User: The target is 50S ribosomal protein L7ae from Veillonellaceae.

Target sequence: MTLEDLKQSSAVVGMKETQRAVEKKMAQCVFVASDCDEEIIQFLNNICIQYGVPIISSFTKKEIGRACHIKVKASACAVIDFR

Starting nanobody sequence: QVQLQESGGGLVQAGGSLRLSCAVSGSTSSITRHDWYRQAPGKQRELVASLFRRGLTVYADSVKGRFTITRDNAKNTVYLQMNSLKPEDTAVYYCHAFKPGRTLSAEPEEYWGQGTQVTVSS

Here is the predicted structure of the unmutated complex.
């Protein structure tokens, strides 16, 4: 799973949007920024484990934000569909 | 409905390899993800590997570089190739299939196999 795969996907961006998508069982997978606070990473890991959603934590906020086509850094995003 | 049947588990020495198979049958056209989970005694079931449509994959950190999930579309079978096995990999391995809801309000469907035991001796 690469940043190019994320760039080509349909995704929701942001911590609240990601959590909502996971809890509603709409998320195919989650990207969480490697440079987030450890508590944020653990929180997303825990809900992804609870809802059976694969999670990727190897990219920075800057990389995720750029891959999601926004002008700002992103702590997390959830893929809804791999186009 | 979807039916999943695992095979290929067994006893293997540390450093060895096994390939697990998951035969997939039934209404498979709307499956968007195949997964392998494992559960060791006294532990919670954990996600090991995922295979999405178009061949995209995700692996748990503990198995990256050692395990590979693949699919043979002609045989409708999902595989887990497990190399460089460690005693810590000892678990019951389950295959899993995920269908999203047909509408945004419909519940997703999840299907599980019965599991296959993998035991890695030191």
């Amino acid at each position: 799973m690469t940043l190019e795969d994320l760039k080509q996907s349909s995704a929701v961006v942001g911590m609240k949007e990601t959590q909502r998508a996971v809890e509603k069982k709409m998320a195919q997978c989650v990207f969480v920024a490697s440079d987030c606070d450890e508590e944020i990473i653990q929180f997303l890991n825990n809900i992804c484990i609870q809802y059976g959603v694969p999670i990727i934590s190897s990219f920075t906020k800057k990389e995720i934000g750029r891959a999601c086509h926004i002008k700002v850094k992103a702590s997390a995003c959830a893929v809804i569909d791999f186009r | 409905q979807v039916q999943l049947q695992e095979s290929g588990g067994g006893l293997v020495q540390a450093g060895g390899s096994l390939r697990l198979s998951c035969a997939v049958s039934g209404s498979t056209s709307s499956i968007t993800r195949h997964d392998w989970y494992r559960q060791a005694p006294g532990k919670q079931r954990e996600l090991v590997a995922s295979l999405f449509r178009r061949g995209l994959t995700v692996y748990a950190d503990s198995v990256k570089g050692r395990f590979t999930i693949t699919r043979d579309n002609a045989k409708n079978t999902v595989y887990l190739q497990m190399n460089s096995l460690k005693p810590e990999d000892t678990a019951v391995y389950y295959c899993h299939a995920f269908k999203p809801g047909r509408t945004l309000s419909a519940e997703p469907e999840e299907y599980w196999g019965q599991g296959t035991q993998v035991t890695v001796s030191s």

Advisor: All structures and binding outcomes here are predictions, with no measurements behind them.

User: The first trial puts tyrosine in place of the binder's Pro108, which rests against target Lys25 from the CDR3 loop. True or false: this would outperform the starting design.

Advisor: True, predicted binding is far stronger, and this becomes the running best. Tyr108 keeps that contact, binder Phe98 and Gly101 also engage Lys25, and binder Phe52 reaches target Cys29. The aromatic ring may help settle CDR3 around the lysine.

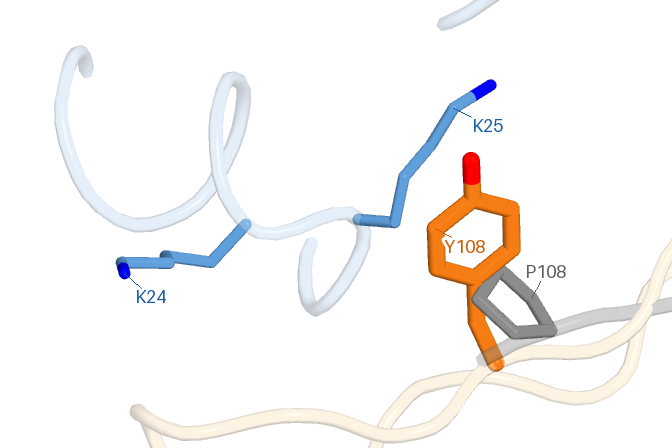
Tyrosine (orange) in place of Pro108 (gray), with target Lys24 and Lys25 (blue). Throughout, dashed lines are the polar contacts of just the one model drawn; the text counts only contacts that most of the models share.

User: Could asparagine in place of Thr32, a CDR1 residue hydrogen-bonded to target Gln28, weaken the interaction?

Advisor: Yes, it is predicted to weaken it greatly. Asn32 keeps the bond, but binder Phe52 loses target Cys29 and binder Gly101 loses its backbone bond to target Lys25. Threonine's branched shape may matter alongside its hydroxyl.

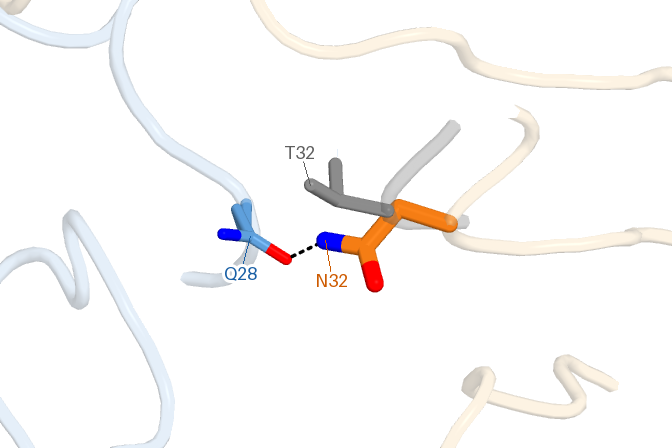
Asparagine in place of Thr32, with target Gln28.

User: Suppose phenylalanine goes in place of that same Thr32, with isoleucine in place of CDR3's Thr103, which grazes target Met26. What happens to binding?

Advisor: Predicted binding falls sharply, and no reliable pose emerges. The ring cannot reproduce threonine's hydrogen bond, but the two edits' effects cannot be separated.

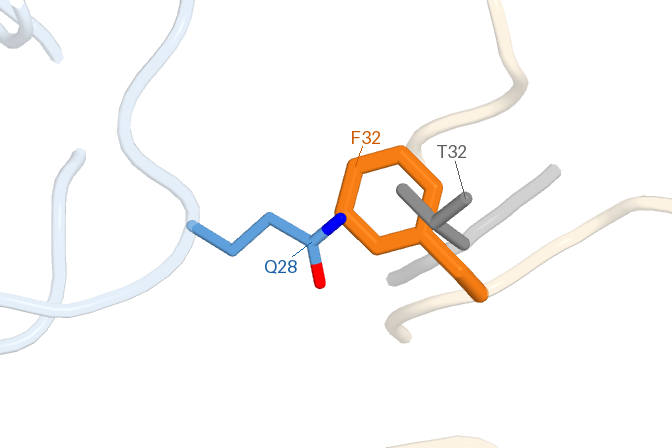
Phenylalanine in place of Thr32, with target Gln28.

User: In CDR3, Ala106 brushes target Lys24 and Tyr108 lies against target Lys25. Is binding better with glutamate in place of Ala106 and proline in place of Tyr108, or not?

Advisor: It is predicted to be much worse. Glu106 finds no lasting partner. Pro108 still touches target Lys25, but binder Phe98, Gly101 and Glu110 lose their hold on it. This roughly reverses the first trial, suggesting proline is responsible.

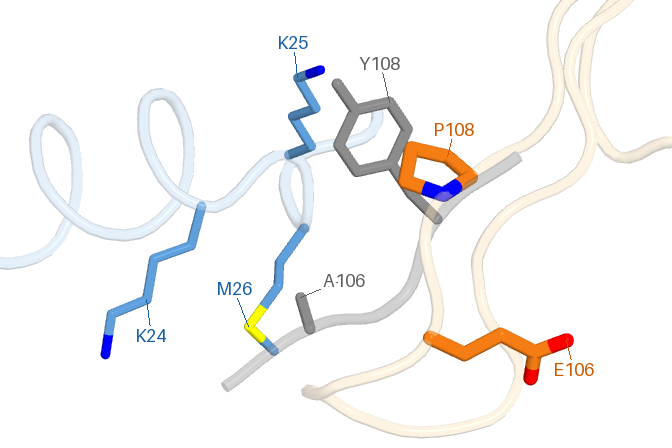
Proline in place of Tyr108 and glutamate in place of Ala106, with target Lys24, Lys25 and Met26.

User: Does isoleucine in place of Phe98, another CDR3 contact with target Lys25, strengthen the binder's hold?

Advisor: No, modelled binding gets weaker. Ile98 still meets the lysine, but the pose shifts: binder Thr32 and Arg33 lose their hydrogen bonds to target Gln28, and Arg33 trades the backbone of target Gly52 for that of Tyr51. The flat ring may help orient the binder.

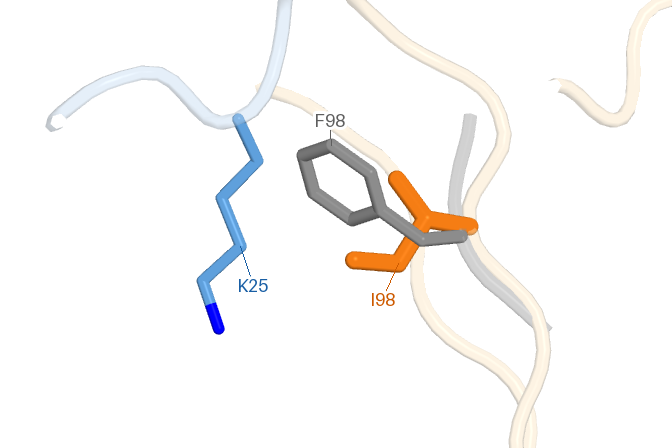
Isoleucine in place of Phe98, with target Lys25 and the old binder overlaid on the new pose.

User: Does leucine in place of Thr103, at the fringe of target Met26, improve complementarity?

Advisor: No, predicted binding is about unchanged, so threonine stays. Leu103 makes fuller contact with the methionine, but extra hydrophobic packing here apparently adds little.

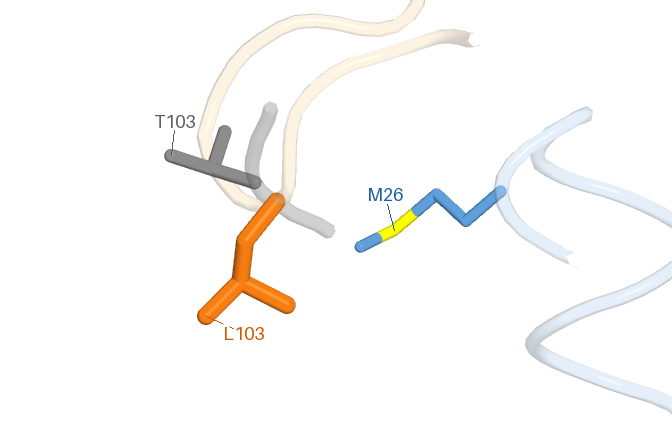
Leucine in place of Thr103, with target Met26.

User: CDR2's Leu56 contacts target Met1, Asp5 and Phe82, while binder Ala106 skims target Lys24. True or false: isoleucine in place of Leu56, with glutamate in place of Ala106, would outperform the running best.

Advisor: True, it is predicted to bind better, and both edits carry forward. Ile56 keeps the same partners, Glu106 has no stable contact, and binder Pro100 now meets target Met26. Isoleucine's branching may suit this largely hydrophobic patch, though neither edit is isolated.

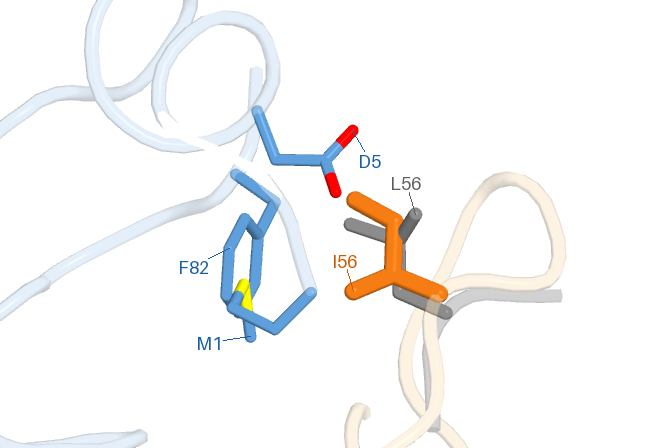
Isoleucine in place of Leu56, with target Met1, Asp5 and Phe82.

User: CDR2's Arg53 has no consistent target partner, and CDR3's Gly101 bonds backbone to backbone with target Lys25. Could methionine in place of Arg53 and tryptophan in place of Gly101 weaken the interaction?

Advisor: Yes, a large loss is expected. Met53 finds no partner, Trp101 only grazes target Lys25 and Met26, and binder Phe98, Pro100 and Glu110 lose their contacts there. The loop may need glycine's small size and flexibility, though losing arginine could also contribute.

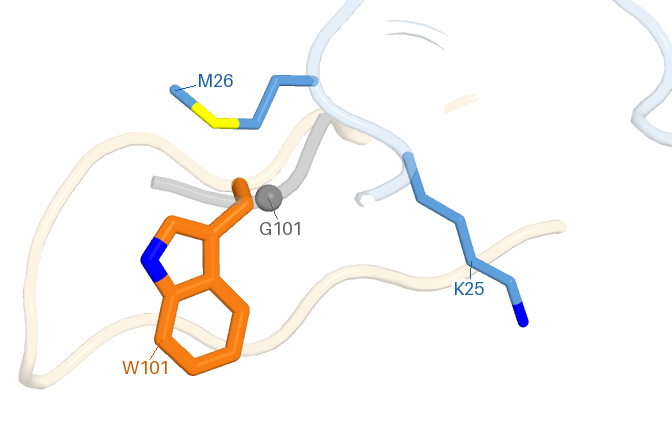
Tryptophan in place of Gly101, with target Lys25 and Met26.

User: What happens with serine in place of Thr103, that light contact with target Met26?

Advisor: Predicted binding stays put, and the edit is not kept. Ser103 makes no sustained contact, which again suggests this position contributes little.

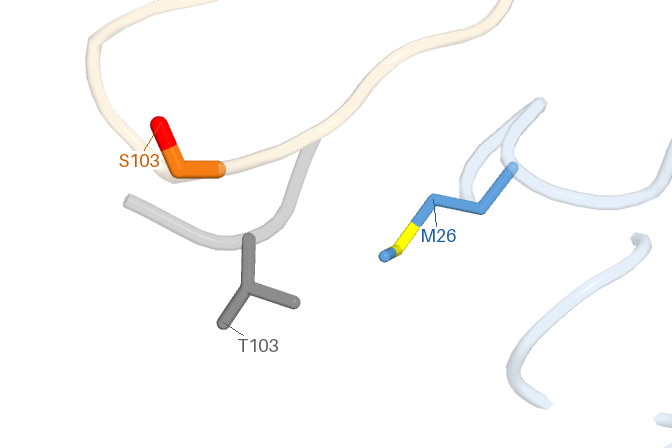
Serine in place of Thr103, with target Met26.

User: Is binding better with histidine in place of Arg53, which still lacks a steady partner, or not?

Advisor: It is far worse in the prediction. His53 brushes target Phe82 and the binder shifts, bringing its framework against the target while losing contacts with target Gln8, Lys25 and Pro54. Arginine's contacts don't explain this, though its charge may help near target Asp81.

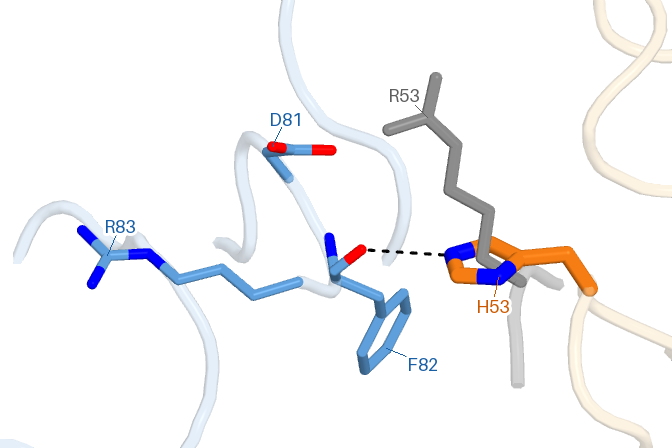
Histidine in place of Arg53, with target Asp81, Phe82 and Arg83.

User: Binder Thr32 bonds to target Gln28, and CDR3's Pro100 leans on target Met26. Does asparagine in place of Thr32, with alanine in place of Pro100, strengthen the hold?

Advisor: No, computed binding gets much weaker. Asn32 touches the glutamine without a hydrogen bond, and Ala100 loses the methionine. Asparagine is already costly alone, so alanine's share is unclear.

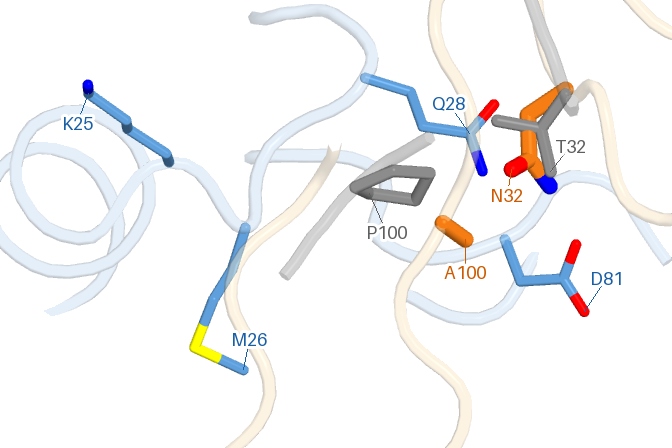
Alanine in place of Pro100 and asparagine in place of Thr32, with target Lys25, Met26, Gln28 and Asp81.

User: CDR2's Val58 touches the target's Met1, Pro54 and Ile56, and binder Thr103 skims target Met26. Does alanine in place of Val58, with serine in place of Thr103, improve complementarity?

Advisor: Predicted binding does improve, and both edits join the running best. Neither new residue holds a target contact, so contacts don't explain the gain. Since serine alone is neutral, alanine is the likelier cause, perhaps by giving its neighbours room to settle.

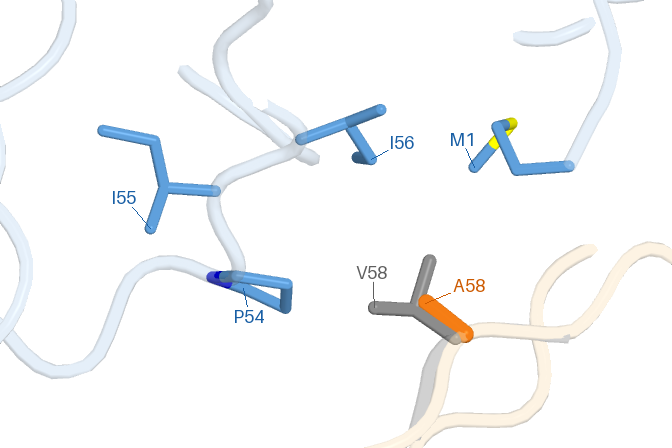
Alanine in place of Val58, with the target's Met1, Pro54, Ile55 and Ile56.

User: CDR2's Arg54 hydrogen-bonds to target Gln8 and lies against target Arg83, bonding to its backbone. True or false: methionine in place of Arg54 would outperform the running best.

Advisor: False, it is predicted to underperform by a wide margin. The binder adopts a different pose, with Met54 against target Gln28 and Val79. Methionine cannot donate arginine's side-chain hydrogen bonds, which probably anchor the loop.

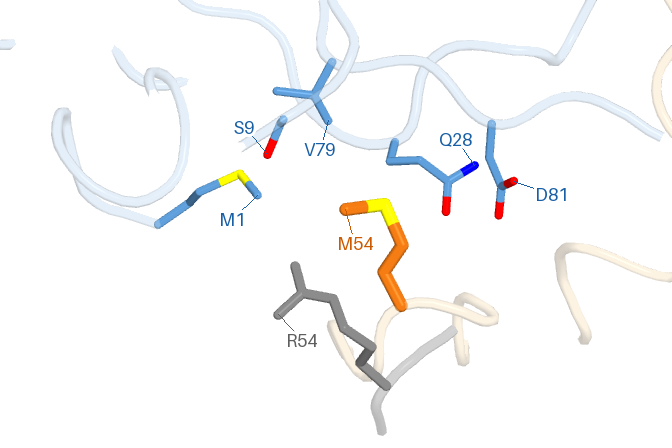
Methionine in place of Arg54, with target Met1, Ser9, Gln28, Val79 and Asp81 and the old binder overlaid on the new pose.

User: CDR2's Phe52 nestles among target Met1, Gln28, Cys29, Pro54 and Phe82. Could valine in its place weaken the interaction?

Advisor: Yes, the predicted loss is severe, leaving no dependable pose. Valine is probably too short to span this patch.

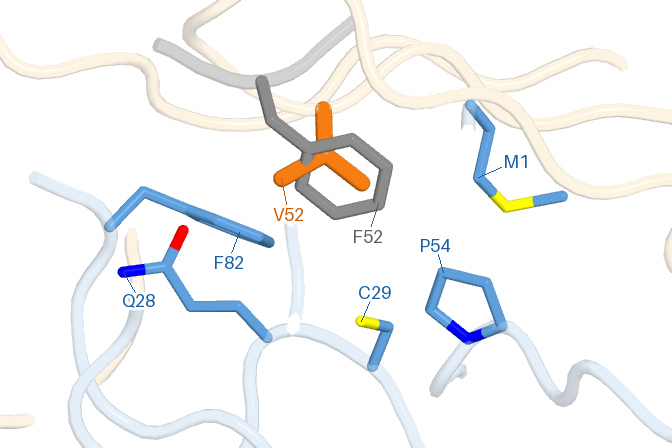
Valine in place of Phe52, with target Met1, Gln28, Cys29, Pro54 and Phe82.

User: Binder Ile56 contacts target Met1, Asp5 and Phe82, and CDR3's Glu110 forms a salt bridge with target Lys25. What happens with glutamine in place of both Ile56 and Glu110?

Advisor: Modelled binding drops steeply. Gln56 retains only target Phe82, and Gln110 merely brushes target Gln50, Tyr51 and Gly52. Binder Arg54 loses target Gln8, while binder Phe98 and Gly101 lose the lysine. Reduced hydrophobic packing, the missing charge or both could be responsible.

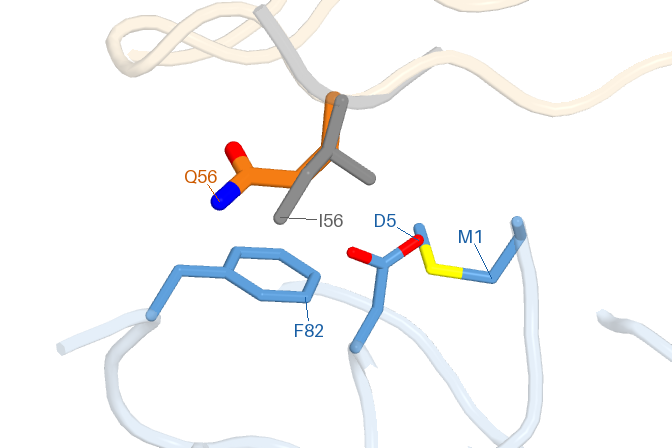
Glutamine in place of binder Ile56, with target Met1, Asp5 and Phe82.

User: In the running best, Arg53 now forms a salt bridge with target Asp81, and binder Tyr108 still meets target Lys25. Is binding better with tyrosine in place of Arg53 and aspartate in place of Tyr108, or not?

Advisor: It is expected to be far worse, with no trustworthy pose to inspect. Removing either the positive charge or the ring beside the lysine could account for that.

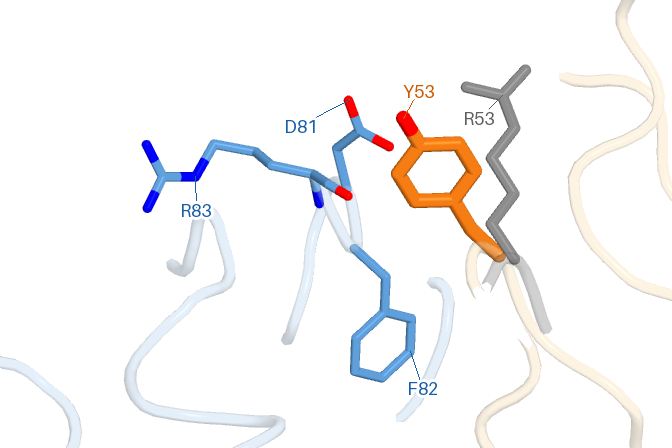
Tyrosine in place of Arg53, overlaid on the earlier design's pose, with target Asp81, Phe82 and Arg83.

User: Does methionine in place of Phe52, on the patch around target Pro54 and Phe82, strengthen the hold?

Advisor: No, predicted binding weakens, though less than with valine. Met52 reaches target Met1, Gln28, Cys29 and Phe82 but misses Pro54, while binder Arg33 gains a bond to the backbone of target Ala27. A long, flexible side chain seems to replace the ring only partly.

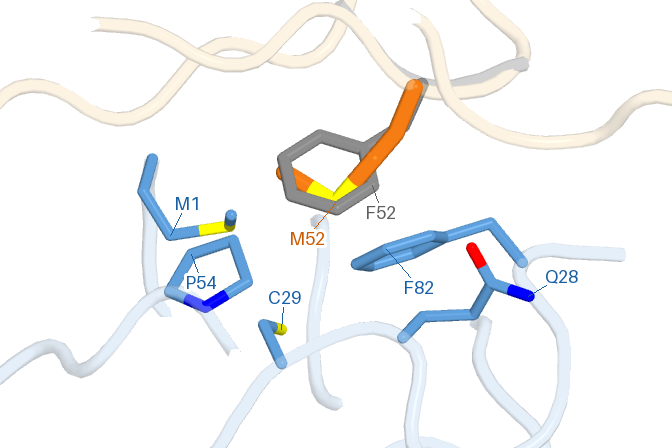
Methionine in place of Phe52, with target Met1, Gln28, Cys29, Pro54 and Phe82.

User: Which design is best overall?

Advisor: The one carrying Ile56, Ala58, Ser103, Glu106 and Tyr108. It is predicted to bind far better than the start, with a confidently modelled interface.

Final sequence: QVQLQESGGGLVQAGGSLRLSCAVSGSTSSITRHDWYRQAPGKQRELVASLFRRGITAYADSVKGRFTITRDNAKNTVYLQMNSLKPEDTAVYYCHAFKPGRSLSEEYEEYWGQGTQVTVSS

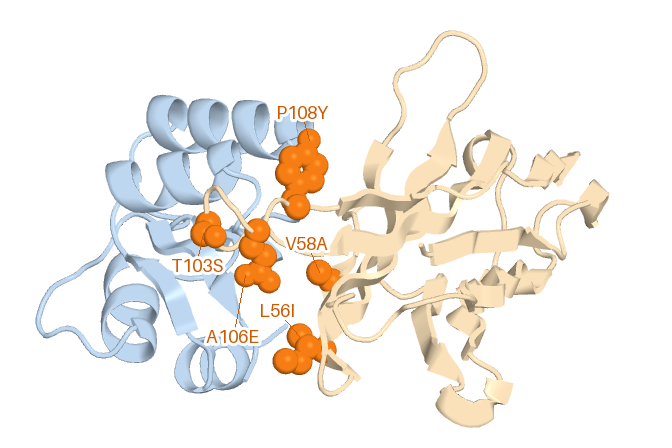
The final complex, with the target pale blue, the binder pale orange and side chains that differ from the start as orange spheres.

User: What does this target want from a binder?

Advisor: The predictions favor hydrophobic cover for the patch around target Met1 and Phe82, with an aromatic ring at binder position 52, a branched side chain at 56 and probably a small one at 58. Around it they favor polar anchors: binder Thr32 to target Gln28, binder Arg33 to the target backbone, and binder Arg53 and Arg54 to target Asp81 and Gln8 respectively.

They also favor surrounding target Lys25 with CDR3, using the rings of Phe98 and Tyr108, the backbone of Gly101 and the negative charge of Glu110. The last two are changed only alongside other edits, so their importance is less certain. Binder position 103 tolerates threonine, serine or leucine.

On the binder, the predictions argue against removing the aromatic rings at 52, 98 or 108, enlarging Thr32, or replacing the arginines at 53 and 54, even when one appears to have no steady contact.